Partway along a helix of the target sits a glutamate, its acidic side chain within reach of both charged and aromatic partners. The target is the PSP1 C-terminal domain of YaaT, a stage 0 sporulation protein from Bacillus subtilis, and the binder is a 115-residue nanobody. Every structure and binding outcome here is a computed prediction, with nothing measured at the bench.

The target sequence: RKVIRVADDRDLLIVEENKQEALSAFDICQKKVIEHGLDMKLVDVEFTFDRNKVIFYFTADGRVDFRELVKDLASIFKTRIELRQI

The starting nanobody: QLQLVESGGGLVQAGGSMRLSCAASRNIGSFTVGWHRQAPGKQRELVAKIIFITPIYADSVKGRFTISRDNTKNTVYLQMNSLKVEDTAVYYCAAFDYLLQEYYWGQGTQVTVSS

This is the structural model for those sequences.
Amino acid sequence: RKVIRVADDRDLLIVEENKQEALSAFDICQKKVIEHGLDMKLVDVEFTFDRNKVIFYFTADGRVDFRELVKDLASIFKTRIELRQI
Amino acid sequence: QLQLVESGGGLVQAGGSMRLSCAASRNIGSFTVGWHRQAPGKQRELVAKIIFITPIYADSVKGRFTISRDNTKNTVYLQMNSLKVEDTAVYYCAAFDYLLQEYYWGQGTQVTVSS
């Protein structure tokens, strides 16, 4: 059994920070997709629960070679990068 | 544990410039880093931060303040130009480790802008 902790100002700050980091990651990836001329549409971004990787969800009409995109994203985010087609 | 120590604050005349520094006790290259300030009787507010490679500024300081960092020195900077009396506050260095979900704060440095 546990004690349910009421969210405090620190909890709210952390929630907002995670939201802003996700928005920034989405924006950075979208710019890199354009820079690399890739025919794909970025849909969403997710930091995994253990925060050891970032998952970018995308749609595309065919196969996309995103090896160079992944290299750029890894250098920027300093973590493992996964692109997942949905 | 991460320690953040601010320096560079003090008294400056309106229209002047001042540069704040924040030394971190270890590598913070993967952290979101920033500066907040708190004037007497007011809530602490964001001044500027860097998320990954993107700097973000409060509207009240855009065009006057510049945040930067030197990861080889584990140091975060805030260059403050065209200072106004309303910029008077205690300035706090902050760092957020998204892996540990922890915020770290310095002890603060006073900036006083005289008219």

Numbering runs sequentially along each chain, without an antibody scheme. That glutamate is the target's E17. At the start it forms a salt bridge with the binder's K49, in CDR2, and touches F96 and Y103, in CDR3. Each round changes the parent sequence, meaning the best design so far, and is judged against it.

## Round 1: positions 32 and 52

Does binding go up, go down or stay flat with T to S at position 32 and F to Y at position 52? Up, and the predicted gain is large.

In CDR1, T32 hydrogen bonds to the target's E21, whereas S32 bonds to E17. In CDR2, Y52 keeps the old ring's packing against the target's E21, F47 and F77, gives up S24, A25 and I28, and adds a hydrogen bond to E21. The binder's T54 and the backbone of I51 also gain hydrogen bonds to the target's S24. Giving each glutamate a hydroxyl partner plausibly helps, though neither change can be credited alone. Both enter the parent sequence.

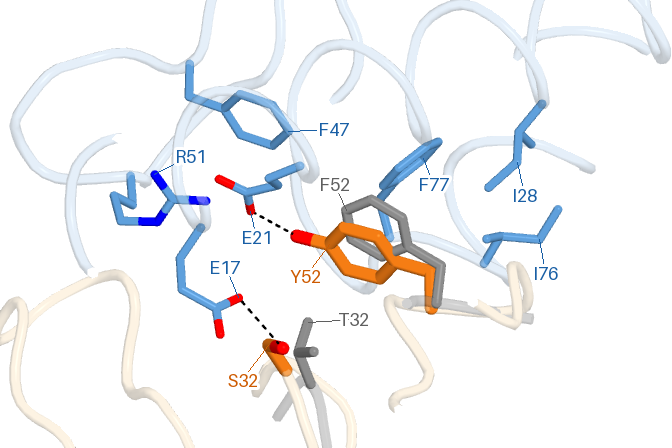
T to S at position 32 and F to Y at position 52, with old side chains in gray, new ones in orange, and target residues including E17, E21, F47 and F77 in blue. Each close-up shows one of several predicted models, with close polar atoms joined by dashes; the description keeps to bonds found in a majority of the models.

## Round 2: positions 98 and 103

Is the interaction likely to be reinforced by Y to K at position 98 and Y to M at position 103? No, it is predicted to be badly undermined.

In the parent sequence, Y98 hydrogen bonds to both the side chain and backbone of the target's E17 and lies against E17, N18, E21 and R51. K98 manages only packing with E21 and a bond from its backbone to R51. M103 still touches E17 but loses the tyrosine's hydrogen bond to it and its contact with the target's L13. Stripping E17 of partners may explain the drop, and neither change is kept.

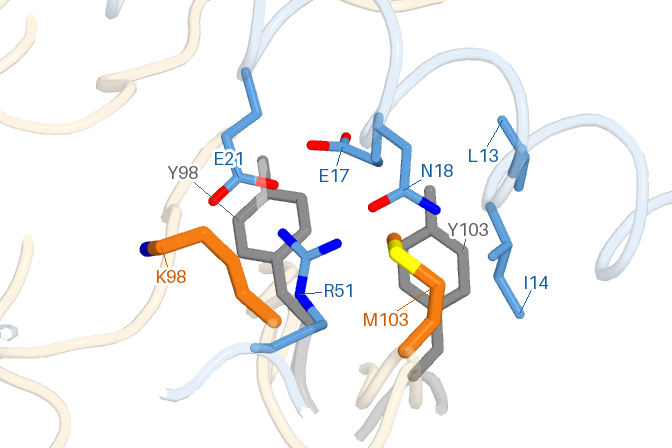
Y to K at position 98 and Y to M at position 103, beside the target's L13, E17, E21 and R51.

## Round 3: position 99

Is L to R at position 99 likely to harm binding? No, the prediction is about neutral.

This CDR3 leucine rests against R51 in a target loop. Arginine preserves that contact and adds hydrogen bonds to the backbone of the target's D50 and R51. Perhaps the cost of pinning down a flexible, charged side chain cancels their value. L99 stays.

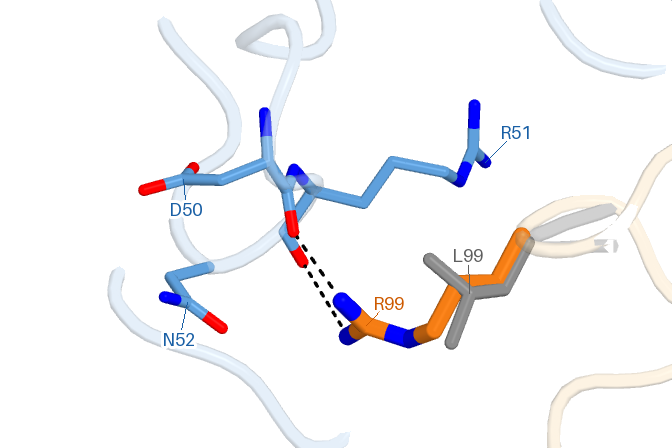
L to R at position 99, with the target's D50, R51 and N52.

## Round 4: position 96

Up, down or flat: what does F to W at position 96 do to binding? Predicted binding goes down.

F96 covers the target's I14 and E17, and tryptophan extends that coverage to L13. However, the binder's S32 loses its hydrogen bond to E17, while T54 and I56 lose their packing against the target's S24 and Q20. The larger ring may nudge the rest of the interface out of place, so the parent sequence keeps F96.

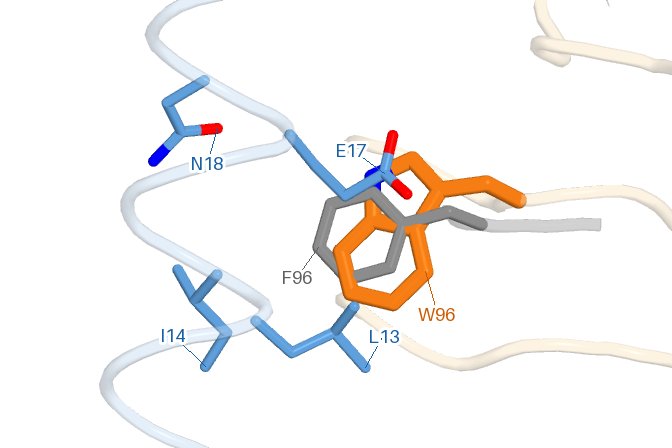
F to W at position 96, near the target's L13, I14, E17 and N18.

## Round 5: positions 52 and 103

Are Y to N at position 52 and Y to W at position 103 likely to strengthen the interaction? No, they are expected to weaken it greatly.

The nanobody settles into a different pose. N52 touches the target's I76 in place of E21, F47 and F77, and W103 lies against the target's E17 and E21 with a hydrogen bond to N18. Asparagine seems a poor substitute for a ring beside those phenylalanines, but this round cannot separate the two changes. Both are dropped.

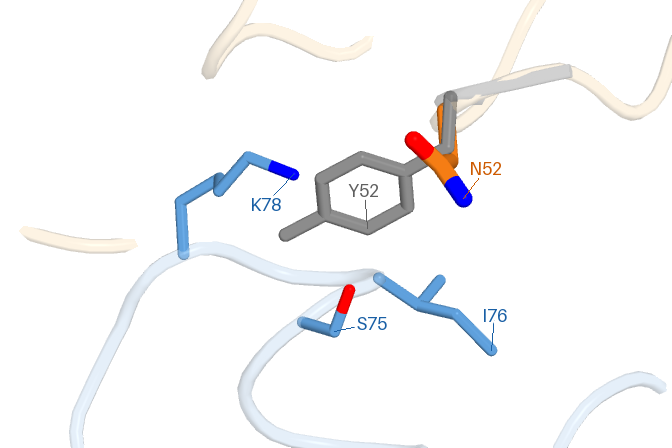
Y to N at position 52, with the old binder laid onto the new pose near the target's S75, I76 and K78.

## Round 6: position 98

Is Y to R at position 98 likely to be harmful? Yes, the predicted harm to binding is large.

Arginine forms a salt bridge with the target's E21 and reaches F47, but it abandons the tyrosine's bonds to E17 and brings a positive charge close to the target's R51. The binder's Y52 also loses its hydrogen bond to E21. A salt bridge apparently cannot repay those costs, and Y98 remains.

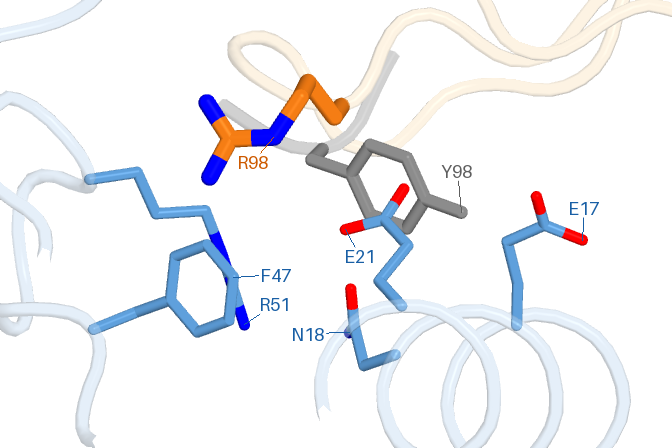
Y to R at position 98, among the target's E17, N18, E21, F47 and R51.

## Round 7: positions 98 and 103

Does binding rise, fall or hold with Y to N at position 98 and Y to V at position 103? It falls steeply in the prediction.

N98 hydrogen bonds to the target's E21, and V103 sits against the target's hydrophobic L13 and I14. These are reasonable pairings, yet neither shorter side chain contacts E17, and the binder's S32 loses its bond there too. As in round 2, leaving E17 poorly served is a plausible cause. The parent sequence is unchanged.

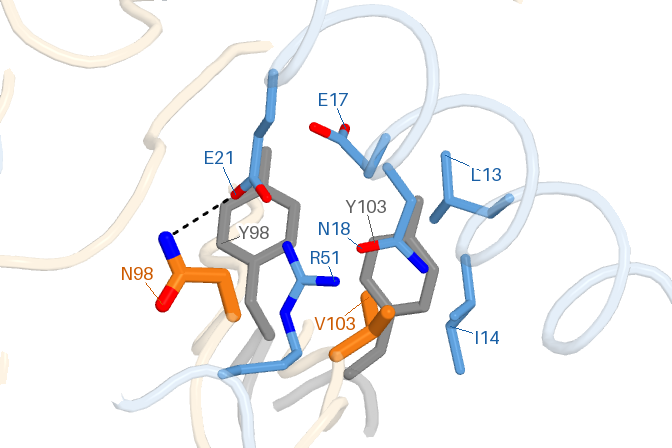
Y to N at position 98 and Y to V at position 103, with the target's L13, I14, E17, E21 and R51.

## Round 8: position 103

Is Y to W at position 103, on its own, likely to reinforce the interaction? No, the modelled interaction is weaker.

Tryptophan meets the target's L13 and E17 as tyrosine does, but makes no hydrogen bond to E17. The bonds from CDR2 to the target's S24 disappear as well. This suggests that an aromatic ring is not enough here and that the hydroxyl matters, although extra bulk could also contribute. Y103 is retained.

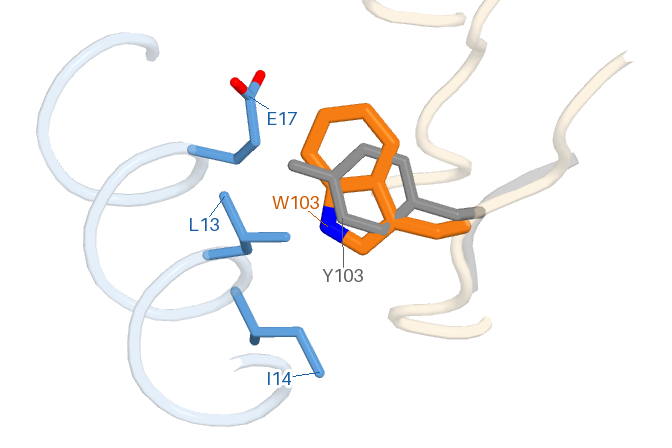
Y to W at position 103, beside the target's L13, I14 and E17.

## Round 9: position 96

Is F to D at position 96 likely to hurt binding? Yes, severely, according to the prediction.

No reliable bound arrangement emerges, so there are no new contacts to interpret. Chemically, the change removes a ring from the target's I14 and E17 and puts a negative charge where it would face that glutamate. Lost packing and repulsion are both reasonable suspects, and the change is discarded.

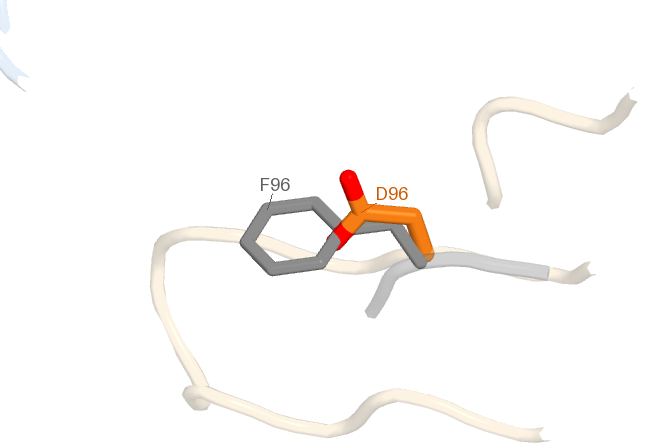
F to D at position 96, with the old binder laid onto the new pose and no target residue close enough to draw.

## Round 10: position 98

Up, down or flat for Y to Q at position 98? Down, by a wide predicted margin.

Glutamine hydrogen bonds to the target's E21 and leaves E17, while the binder's Y52 loses its own bond to E21. Lysine, arginine, asparagine and glutamine at this position all touch E21 and miss E17. Tyrosine's rigid ring probably fills the space and aims its hydroxyl in a way they cannot. Y98 stays.

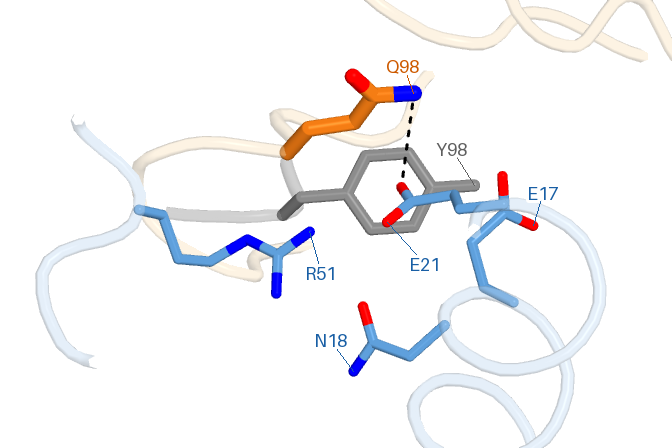
Y to Q at position 98, with the target's E17, N18, E21 and R51.

## Round 11: position 54

Is the interaction likely to be reinforced by T to E at position 54? No, it is predicted to be much weaker.

This CDR2 threonine nestles against the target's S24 and hydrogen bonds to it. Glutamate trades that for a salt bridge with the target's K31. The binder also loses the backbone bond from I51 to S24 and the bond from Y98 to the backbone of E17. A short hydroxyl side chain seems better at seating the loop on the helix, and T54 is kept.

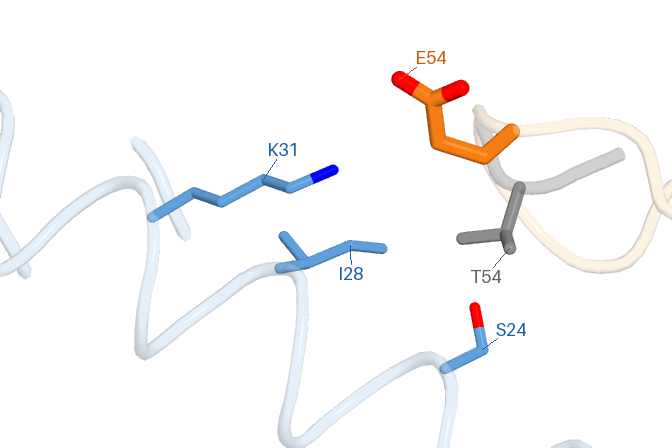
T to E at position 54, near the target's S24, I28 and K31.

## Round 12: position 29

Is G to D at position 29 likely to harm binding? No, it is predicted to be slightly beneficial.

Neither residue at this CDR1 position makes a consistent contact with the target in this comparison, so the contacts do not explain the gain. Replacing glycine might steady the loop, but that is conjecture. D29 joins the parent sequence.

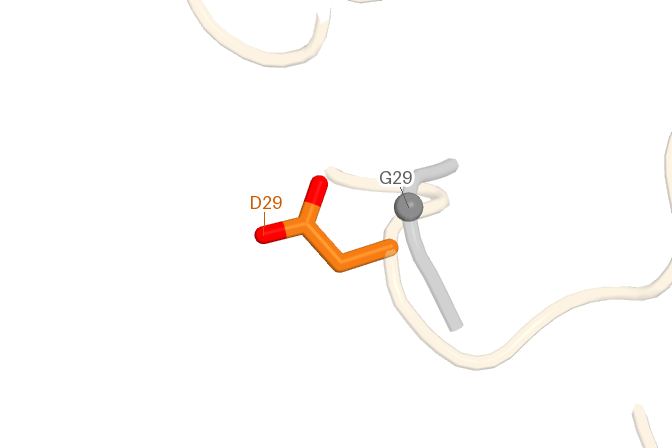
G to D at position 29, with no target residue near enough to be shown.

## Round 13: position 99

With D29 in place, does L to R at position 99 send binding up, send it down or leave it flat? Predicted binding is essentially flat.

Arginine again keeps leucine's contact with the target's R51 and bonds to the backbone of D50 and R51. Elsewhere, the binder's D29 meets the target's K78, but I56 leaves the target's Q20 and Y103 loses a bond to the backbone of L13. The gains and losses may simply balance, and L99 stays.

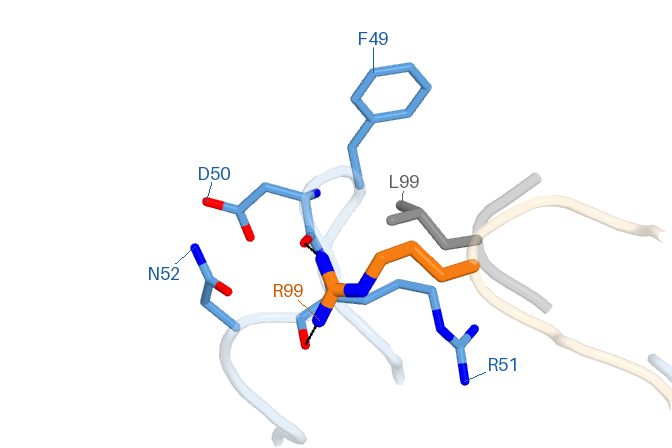
L to R at position 99, beside the target's F49, D50, R51 and N52.

## Round 14: position 30

Is S to T at position 30 likely to reinforce the interaction? Yes, a slight strengthening is predicted.

Serine at this CDR1 position has no lasting contact with the target, while threonine just grazes the target's F77 and K78. Its extra methyl group may add a little packing, though such faint contact is thin evidence. T30 is carried forward.

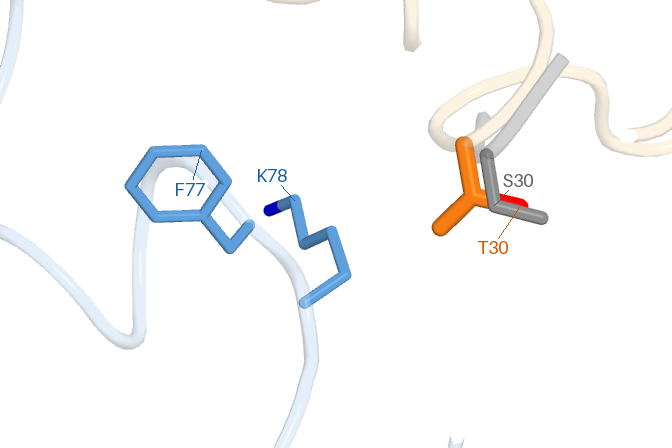
S to T at position 30, with the target's F77 and K78.

## What this target wants

The best design overall combines G to D at position 29, S to T at position 30, T to S at position 32 and F to Y at position 52. It is predicted to bind far better than the start, with a confidently modelled interface.

Its sequence: QLQLVESGGGLVQAGGSMRLSCAASRNIDTFSVGWHRQAPGKQRELVAKIIYITPIYADSVKGRFTISRDNTKNTVYLQMNSLKVEDTAVYYCAAFDYLLQEYYWGQGTQVTVSS

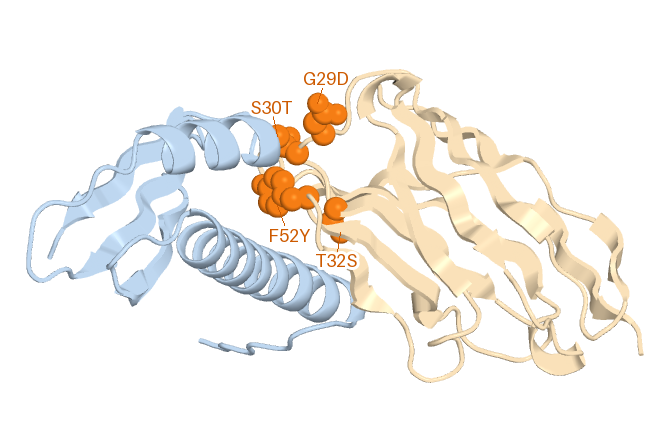
The whole final complex, with the target in pale blue, the binder in pale orange and the side chains that differ from the start as orange spheres.

The predictions favor a binder that surrounds the target's E17 and E21 with hydroxyls and aromatic rings. The binder's Y98, Y103 and S32 hydrogen bond to E17, with K49 supplying a salt bridge. Its Y52 bonds to E21 while resting against the target's F47, I76 and F77, though the benefit of Y52 is only seen together with S32. Position 96 is best served by phenylalanine among the residues tried, and position 54 by threonine against the target's S24. At the rim, D29 and T30 bring small predicted gains, and position 99 accepts leucine or arginine.

The predictions argue against replacing the interface tyrosines, putting tryptophan at 96 or 103, or placing an acid at 54 or 96. They also discourage gaining a salt bridge at the expense of the hydrogen bonds already anchoring the binder to the target's E17, E21 and S24.